# A nanobody against a tetratricopeptide repeat protein

A phenylalanine, its ring set among methionines, alanines and histidines, marks the helical face of our target, a tetratricopeptide repeat protein from an Acidobacteriota bacterium. The binder is a nanobody, whose recognition loops are called CDR1, CDR2 and CDR3. All structures and binding effects described here come from computation, not experiment.

Target sequence: MSHEKHYEKGMEHFAEDQLELAIEELKQALEANPEFGDALHALTMCYYHHGDLDQALEYGKRFRDQEPSNPLAYTSLSMIYNAKGMVPEAEEMGAKAKSAEQSDGSEH

Starting nanobody: QVQLVESGGGLVQAGDSLRLSCAASGRTSILGAMAWFRQAPGKEREFVAAIHTYSGGTYYADSVRGRFTISKDNAKNTVNLRMNSLKSEDTAIYYCAAGFLFSYSGRFSVEGYRYWGQGTQVTVSS

The two are predicted to dock like this:
Amino acid sequence: MSHEKHYEKGMEHFAEDQLELAIEELKQALEANPEFGDALHALTMCYYHHGDLDQALEYGKRFRDQEPSNPLAYTSLSMIYNAKGMVPEAEEMGAKAKSAEQSDGSEH
Amino acid sequence: QVQLVESGGGLVQAGDSLRLSCAASGRTSILGAMAWFRQAPGKEREFVAAIHTYSGGTYYADSVRGRFTISKDNAKNTVNLRMNSLKSEDTAIYYCAAGFLFSYSGRFSVEGYRYWGQGTQVTVSS
């Protein structure tokens, strides 16, 4: 099964609040393609919503490393740091997310 | 399960303003993305505006930039589209859309959004 098929199945599970099944499928997507940024993002958010913030942080950092220009990489880390009570780190990531958005086509 | 219900459509004159609202219900706390799309008669559904629900980051189609504003009211679980300086080419059915993740690569396309409302008609007469 392709990494895209694993990703789609994982997202179906995520939509149904089946977070453990979603995590299983998204990890299979990463085994097939370790640089799959969409799967890194989805897995980060699955762990975040599951409450496994240490795992969310580890995958969130991998997502940022893979897609350093993507504002969502920094937004995801900001959400995780806020949930861990690490306010200065969350604020730093929020600022980086805004900077990344402004280098996109959305500024005015 | 997430349900979206649009309101605020109607018949207006060119140059008028109109405000659309989208009420979200169900598992709304995990929604990462909300958007507006529109479909004119005989055309495909096209992107209008999107908002990242956590950061408040907004994105607009070039055809509406500077005239339309998307915003989110977290207290009411609603997303609004304020449409100023309406033109006849803005005539369409406007759809609210939402997704669990904000898809950066898919933010402008229908495939980036999992949930959809029934639509509200906006008609702009010249």

Residues are numbered sequentially along each chain, not by an antibody scheme. Each mutant changes one binder residue in the current lead, the best design so far, and is compared with it.

## CDR3 and the central patch

The first mutation, p.Leu101Arg in CDR3, is predicted to impair binding severely. The leucine rests against target Met11, Phe14, His41, Ala42 and Met45, whereas the mutant cannot be placed reliably. This largely nonpolar patch probably offers too little to compensate for burying a charge.

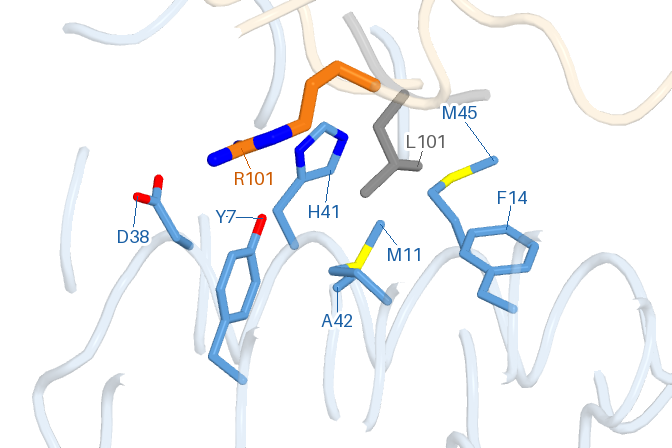
The p.Leu101Arg mutant is overlaid on the earlier pose near target Met11, Phe14, His41 and Met45, with the old side chain gray, the new one orange and target residues blue. In every panel, a dashed line is a polar contact in that particular model; the description keeps to bonds found in a majority of the models.

With p.Arg114His, also in CDR3, computed binding is essentially unchanged. Arginine lies against target Ala15, while histidine only grazes Met11, suggesting that the Ala15 contact contributes little. The starting design remains the lead.

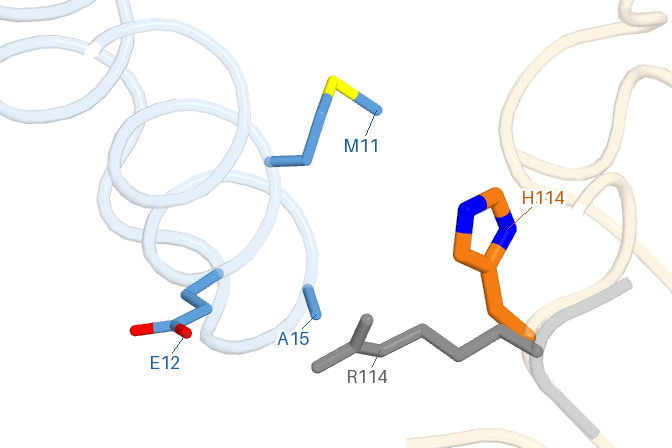
The p.Arg114His mutation is shown with target Met11, Glu12 and Ala15.

## CDR2 and further CDR3 contacts

Computed binding goes up with p.Gly57Ser in CDR2. Glycine scarcely reaches target Glu101, but serine forms a hydrogen bond with it, and binder Tyr104 gains one to target Ser106. A small hydroxyl donor plausibly suits the acidic side chain. This mutant becomes the current lead.

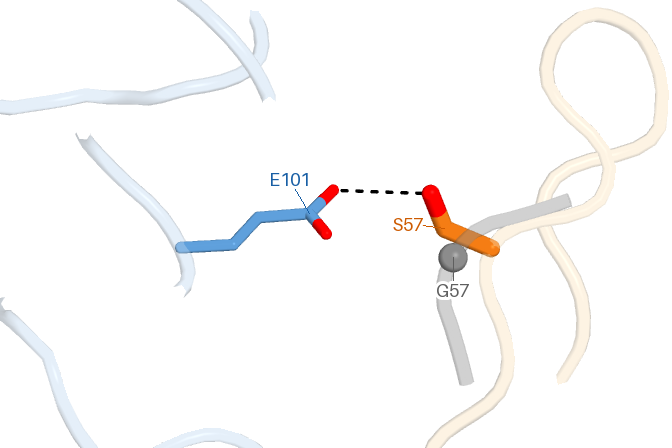
The p.Gly57Ser mutation appears beside target Glu101.

Nearby, p.Thr53Trp sends computed binding sharply down. The threonine has no persistent target contact, and the mutant has no dependable pose, so contacts do not explain the loss. The bulky indole may distort CDR2 itself.

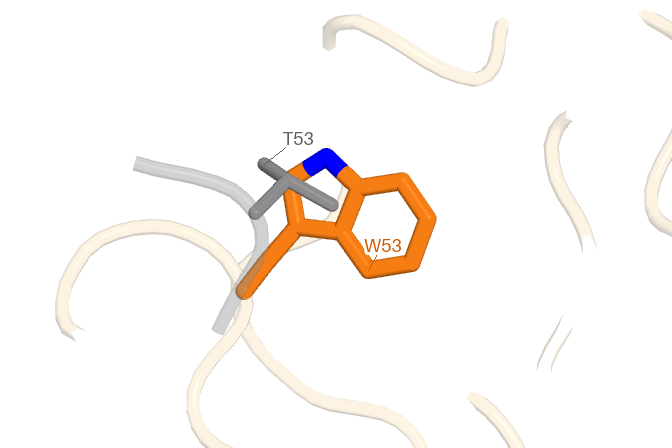
The p.Thr53Trp mutation is shown, with no target residue near enough to draw.

In CDR3, p.Tyr115Gln is predicted to impair binding greatly. Tyrosine only brushes target Ala15, yet with glutamine the placement becomes uncertain. So faint a contact hardly accounts for the result; perhaps the ring supports the base of the loop.

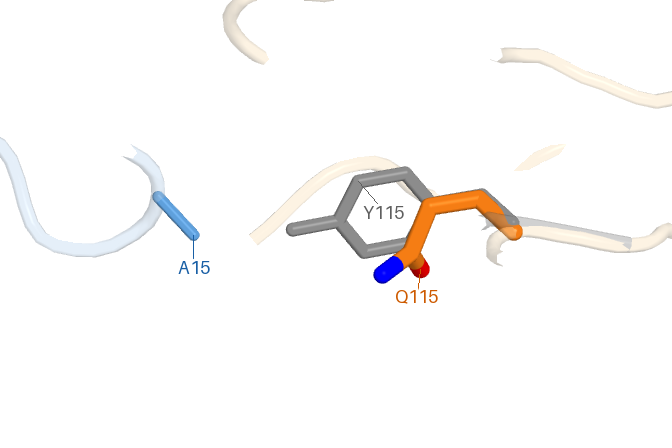
The p.Tyr115Gln mutant is overlaid on the earlier pose beside target Ala15.

For p.Phe102Glu in CDR3, computed binding drops steeply. Phenylalanine leans on target Leu72 in the current lead, and no convincing pose emerges with glutamate. A carboxylate is presumably a poor substitute for a nonpolar ring, especially against an acidic target.

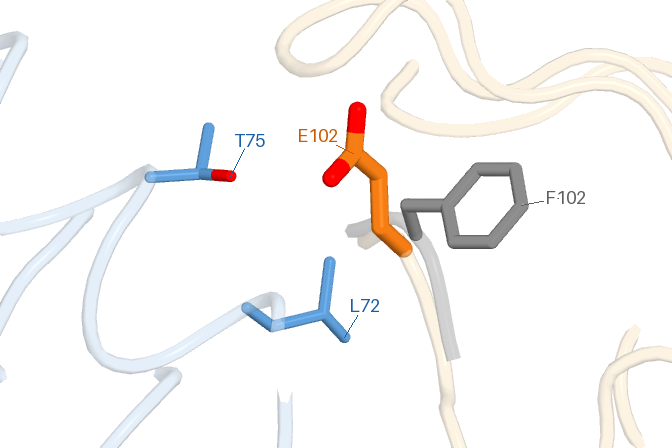
The p.Phe102Glu mutation is shown with target Leu72 and Thr75.

Back in CDR2, p.Tyr54Trp lowers computed binding. Tyrosine sits against target Met79 and hydrogen-bonds to Asn82, while the mutant's pose is doubtful. Tryptophan is still aromatic, but it is larger and lacks the hydroxyl, so the site may need tyrosine's particular shape and polarity.

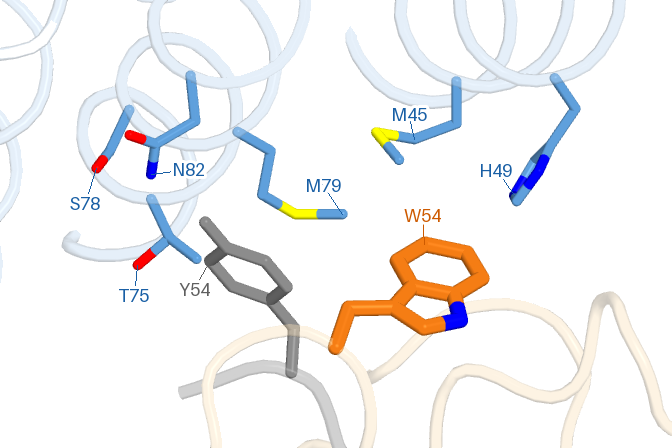
The p.Tyr54Trp mutation appears among target Thr75, Ser78, Met79 and Asn82.

The charge reversal p.Arg114Glu in CDR3 is predicted to impair binding. In this lead, arginine lightly touches target Glu8, Met11, Glu12 and Ala15; the glutamate mutant has no reliable placement. Since histidine is tolerated, repulsion from the target's glutamates is a likelier cause than the loss of arginine.

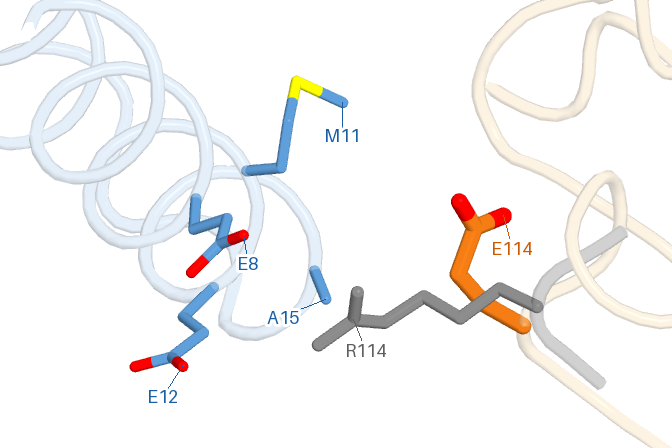
The p.Arg114Glu mutation is shown with target Glu8, Met11, Glu12 and Ala15.

With p.Tyr54Ala in CDR2, computed binding goes down. Alanine has neither the ring that meets target Met79 nor the hydroxyl that can reach Asn82, and the pose is again uncertain. Losses with both a larger and a smaller residue suggest a specific fit for tyrosine. The lead still carries p.Gly57Ser alone.

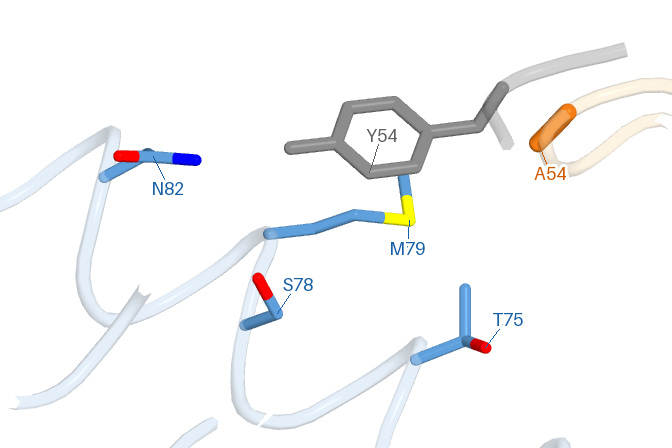
The p.Tyr54Ala mutation appears beside target Thr75, Ser78, Met79 and Asn82.

## CDR1 and the tip of CDR3

In CDR1, p.Ile30Gln is predicted to improve binding greatly. Isoleucine contacts target His49; glutamine keeps that contact, reaches Phe14 and hydrogen-bonds to Asp17. Its methylene groups and terminal amide seem well matched to a border between nonpolar and acidic surface.

The interface also rearranges. Binder Tyr54 gains packing and a hydrogen bond with target Ser78, and binder Leu101 trades target Met11 for Leu72. Binder Arg27 loses its hydrogen bond to the target's Ala15 backbone, and binder Tyr59 leaves target Ser106. The gain may therefore extend beyond glutamine's own contacts. This mutant, retaining Ser57, becomes the current lead.

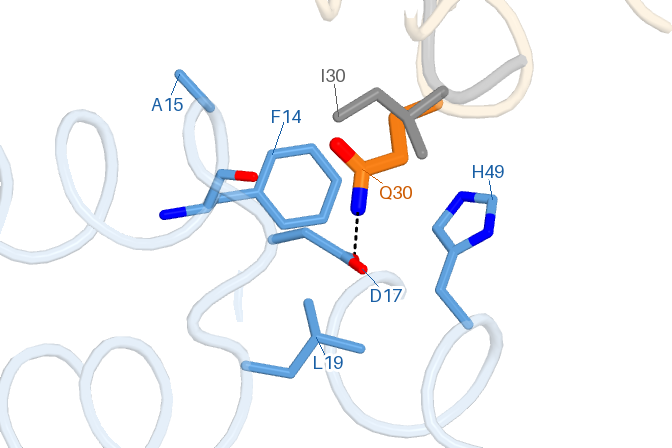
The p.Ile30Gln mutation is shown with target Phe14, Asp17 and His49.

Computed binding falls heavily with p.Phe102Lys in CDR3. In the new lead, it is this phenylalanine that occupies the patch of target Met11, Phe14, His41, Ala42 and Met45, with its backbone hydrogen-bonded to His41. Lysine yields no trustworthy pose, probably because a flexible, charged chain cannot replace the ring.

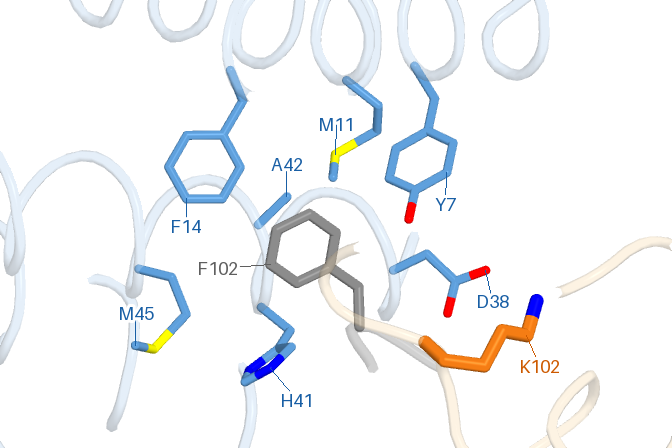
The p.Phe102Lys mutation appears among target Met11, Phe14, His41, Ala42 and Met45.

One position along, p.Ser103Tyr is predicted to impair binding severely. Serine skims target Asp38 and Leu72, and tyrosine adds only a faint touch on Tyr7. The pose shifts: binder Tyr54 loses its packing on target Thr75 and its bond to Ser78, and binder Phe102 loses its backbone bond to target His41. The larger side chain may unseat the loop.

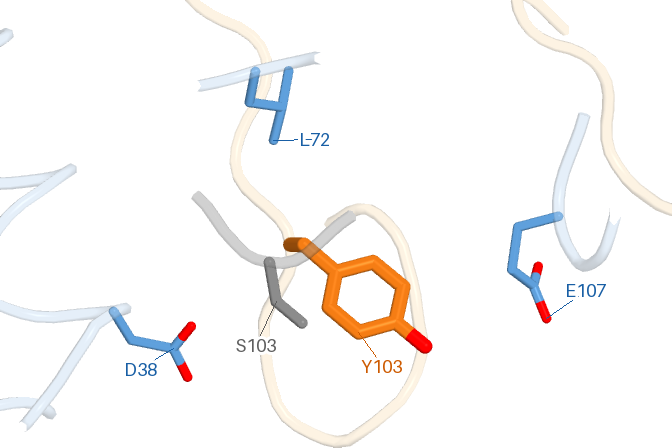
The p.Ser103Tyr mutation is shown with target Asp38, Leu72 and Glu107.

In CDR1, p.Ser29Pro brings computed binding far down. Serine makes only marginal contact with target His49, which explains little, and the mutant cannot be positioned with confidence. Proline's constrained backbone might bend the loop that presents binder Gln30.

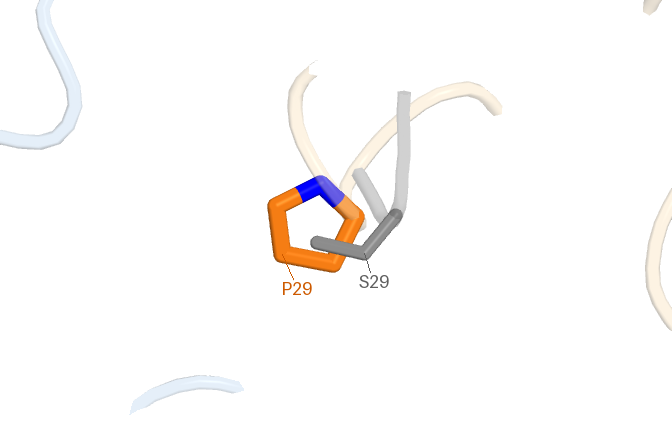
The p.Ser29Pro mutation is shown, with no target residue within drawing range.

With p.Phe102Tyr in CDR3, computed binding goes down markedly. The ring leaves the patch around target Phe14 for Leu72, while binder Leu101 moves from Leu72 back to Met11. Binder Tyr54 loses its Thr75 packing and Ser78 bond on the target. New hydrogen bonds, from binder Arg65 to the target's Glu107 backbone and from binder Tyr104 to target Asp104, do not compensate. Together with glutamate and lysine, tyrosine suggests that position 102 needs a fully nonpolar side chain.

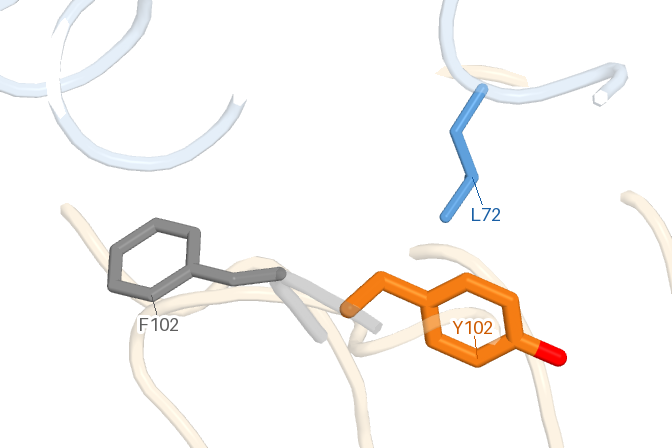
The p.Phe102Tyr mutation appears beside target Leu72, with the old binder overlaid on the new pose.

The neighbouring mutation p.Ser103Gly is predicted to impair binding substantially. Like serine, glycine only grazes target Asp38 and Leu72, and it also brushes His41. As with tyrosine here, the hydrogen bonds from binder Tyr54 to target Ser78 and from the binder's Phe102 backbone to target His41 disappear. Serine may hold a loop shape that neither extra bulk nor extra flexibility preserves.

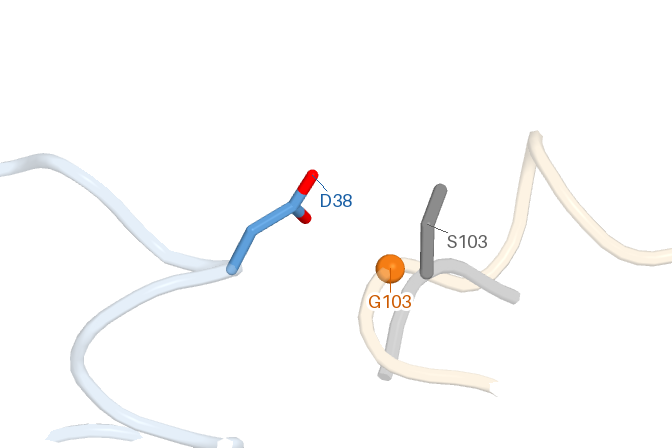
The p.Ser103Gly mutation is shown with target Asp38.

For p.Phe100Tyr in CDR3, computed binding declines sharply. Both rings lie against target Phe14 and Ala15, and tyrosine adds a hydrogen bond to the Ala15 backbone. However, binder Leu101 shifts onto target Met11, His41 and Ala42, and binder Tyr54 loses its hold on target Thr75 and Ser78. The extra bond apparently comes at the cost of the wider fit.

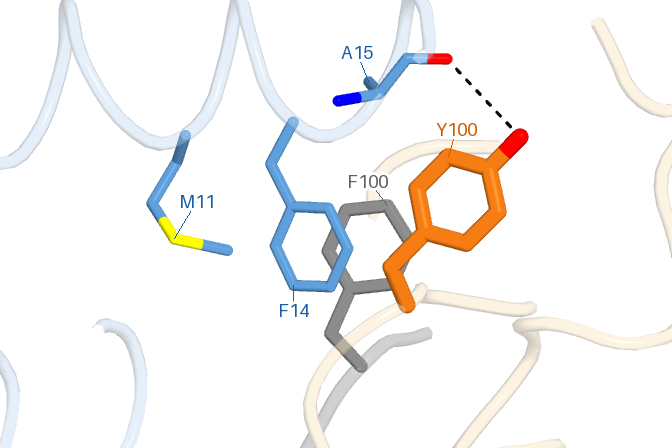
The p.Phe100Tyr mutation appears beside target Met11, Phe14 and Ala15.

## The whole interface

The best design carries p.Ile30Gln and p.Gly57Ser. It is predicted to bind far better than the starting nanobody, with a confidently modelled interface.

Final nanobody: QVQLVESGGGLVQAGDSLRLSCAASGRTSQLGAMAWFRQAPGKEREFVAAIHTYSGSTYYADSVRGRFTISKDNAKNTVNLRMNSLKSEDTAIYYCAAGFLFSYSGRFSVEGYRYWGQGTQVTVSS

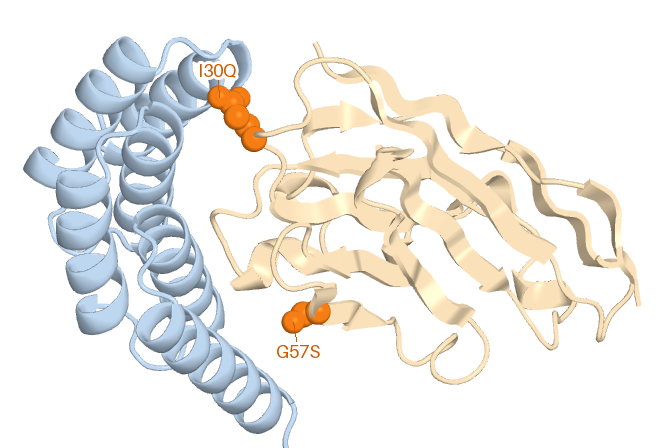
The final complex shows the target in pale blue, the binder in pale orange and the side chains of p.Ile30Gln and p.Gly57Ser as orange spheres.

The predictions favor a nonpolar CDR3 core: binder Phe102 in the patch around target Phe14 and Met45, Phe100 against target Phe14 and Ala15, and Leu101 on target Leu72. Around it they favor well-placed polar groups: binder Gln30 for target Asp17, Ser57 for target Glu101, and Tyr54, whose ring meets target Met79 while it hydrogen-bonds to Ser78 and Asn82. Binder Arg27, Tyr59, Tyr104 and Arg107 also make contacts, but their importance is untested.

The predictions disfavor charge at binder positions 101 and 102, added hydroxyls on the rings at 100 and 102, and an acid at 114. They also favor keeping binder Ser29, Thr53, Ser103 and Tyr115, which have little or no contact with the target but may shape the loops that engage it.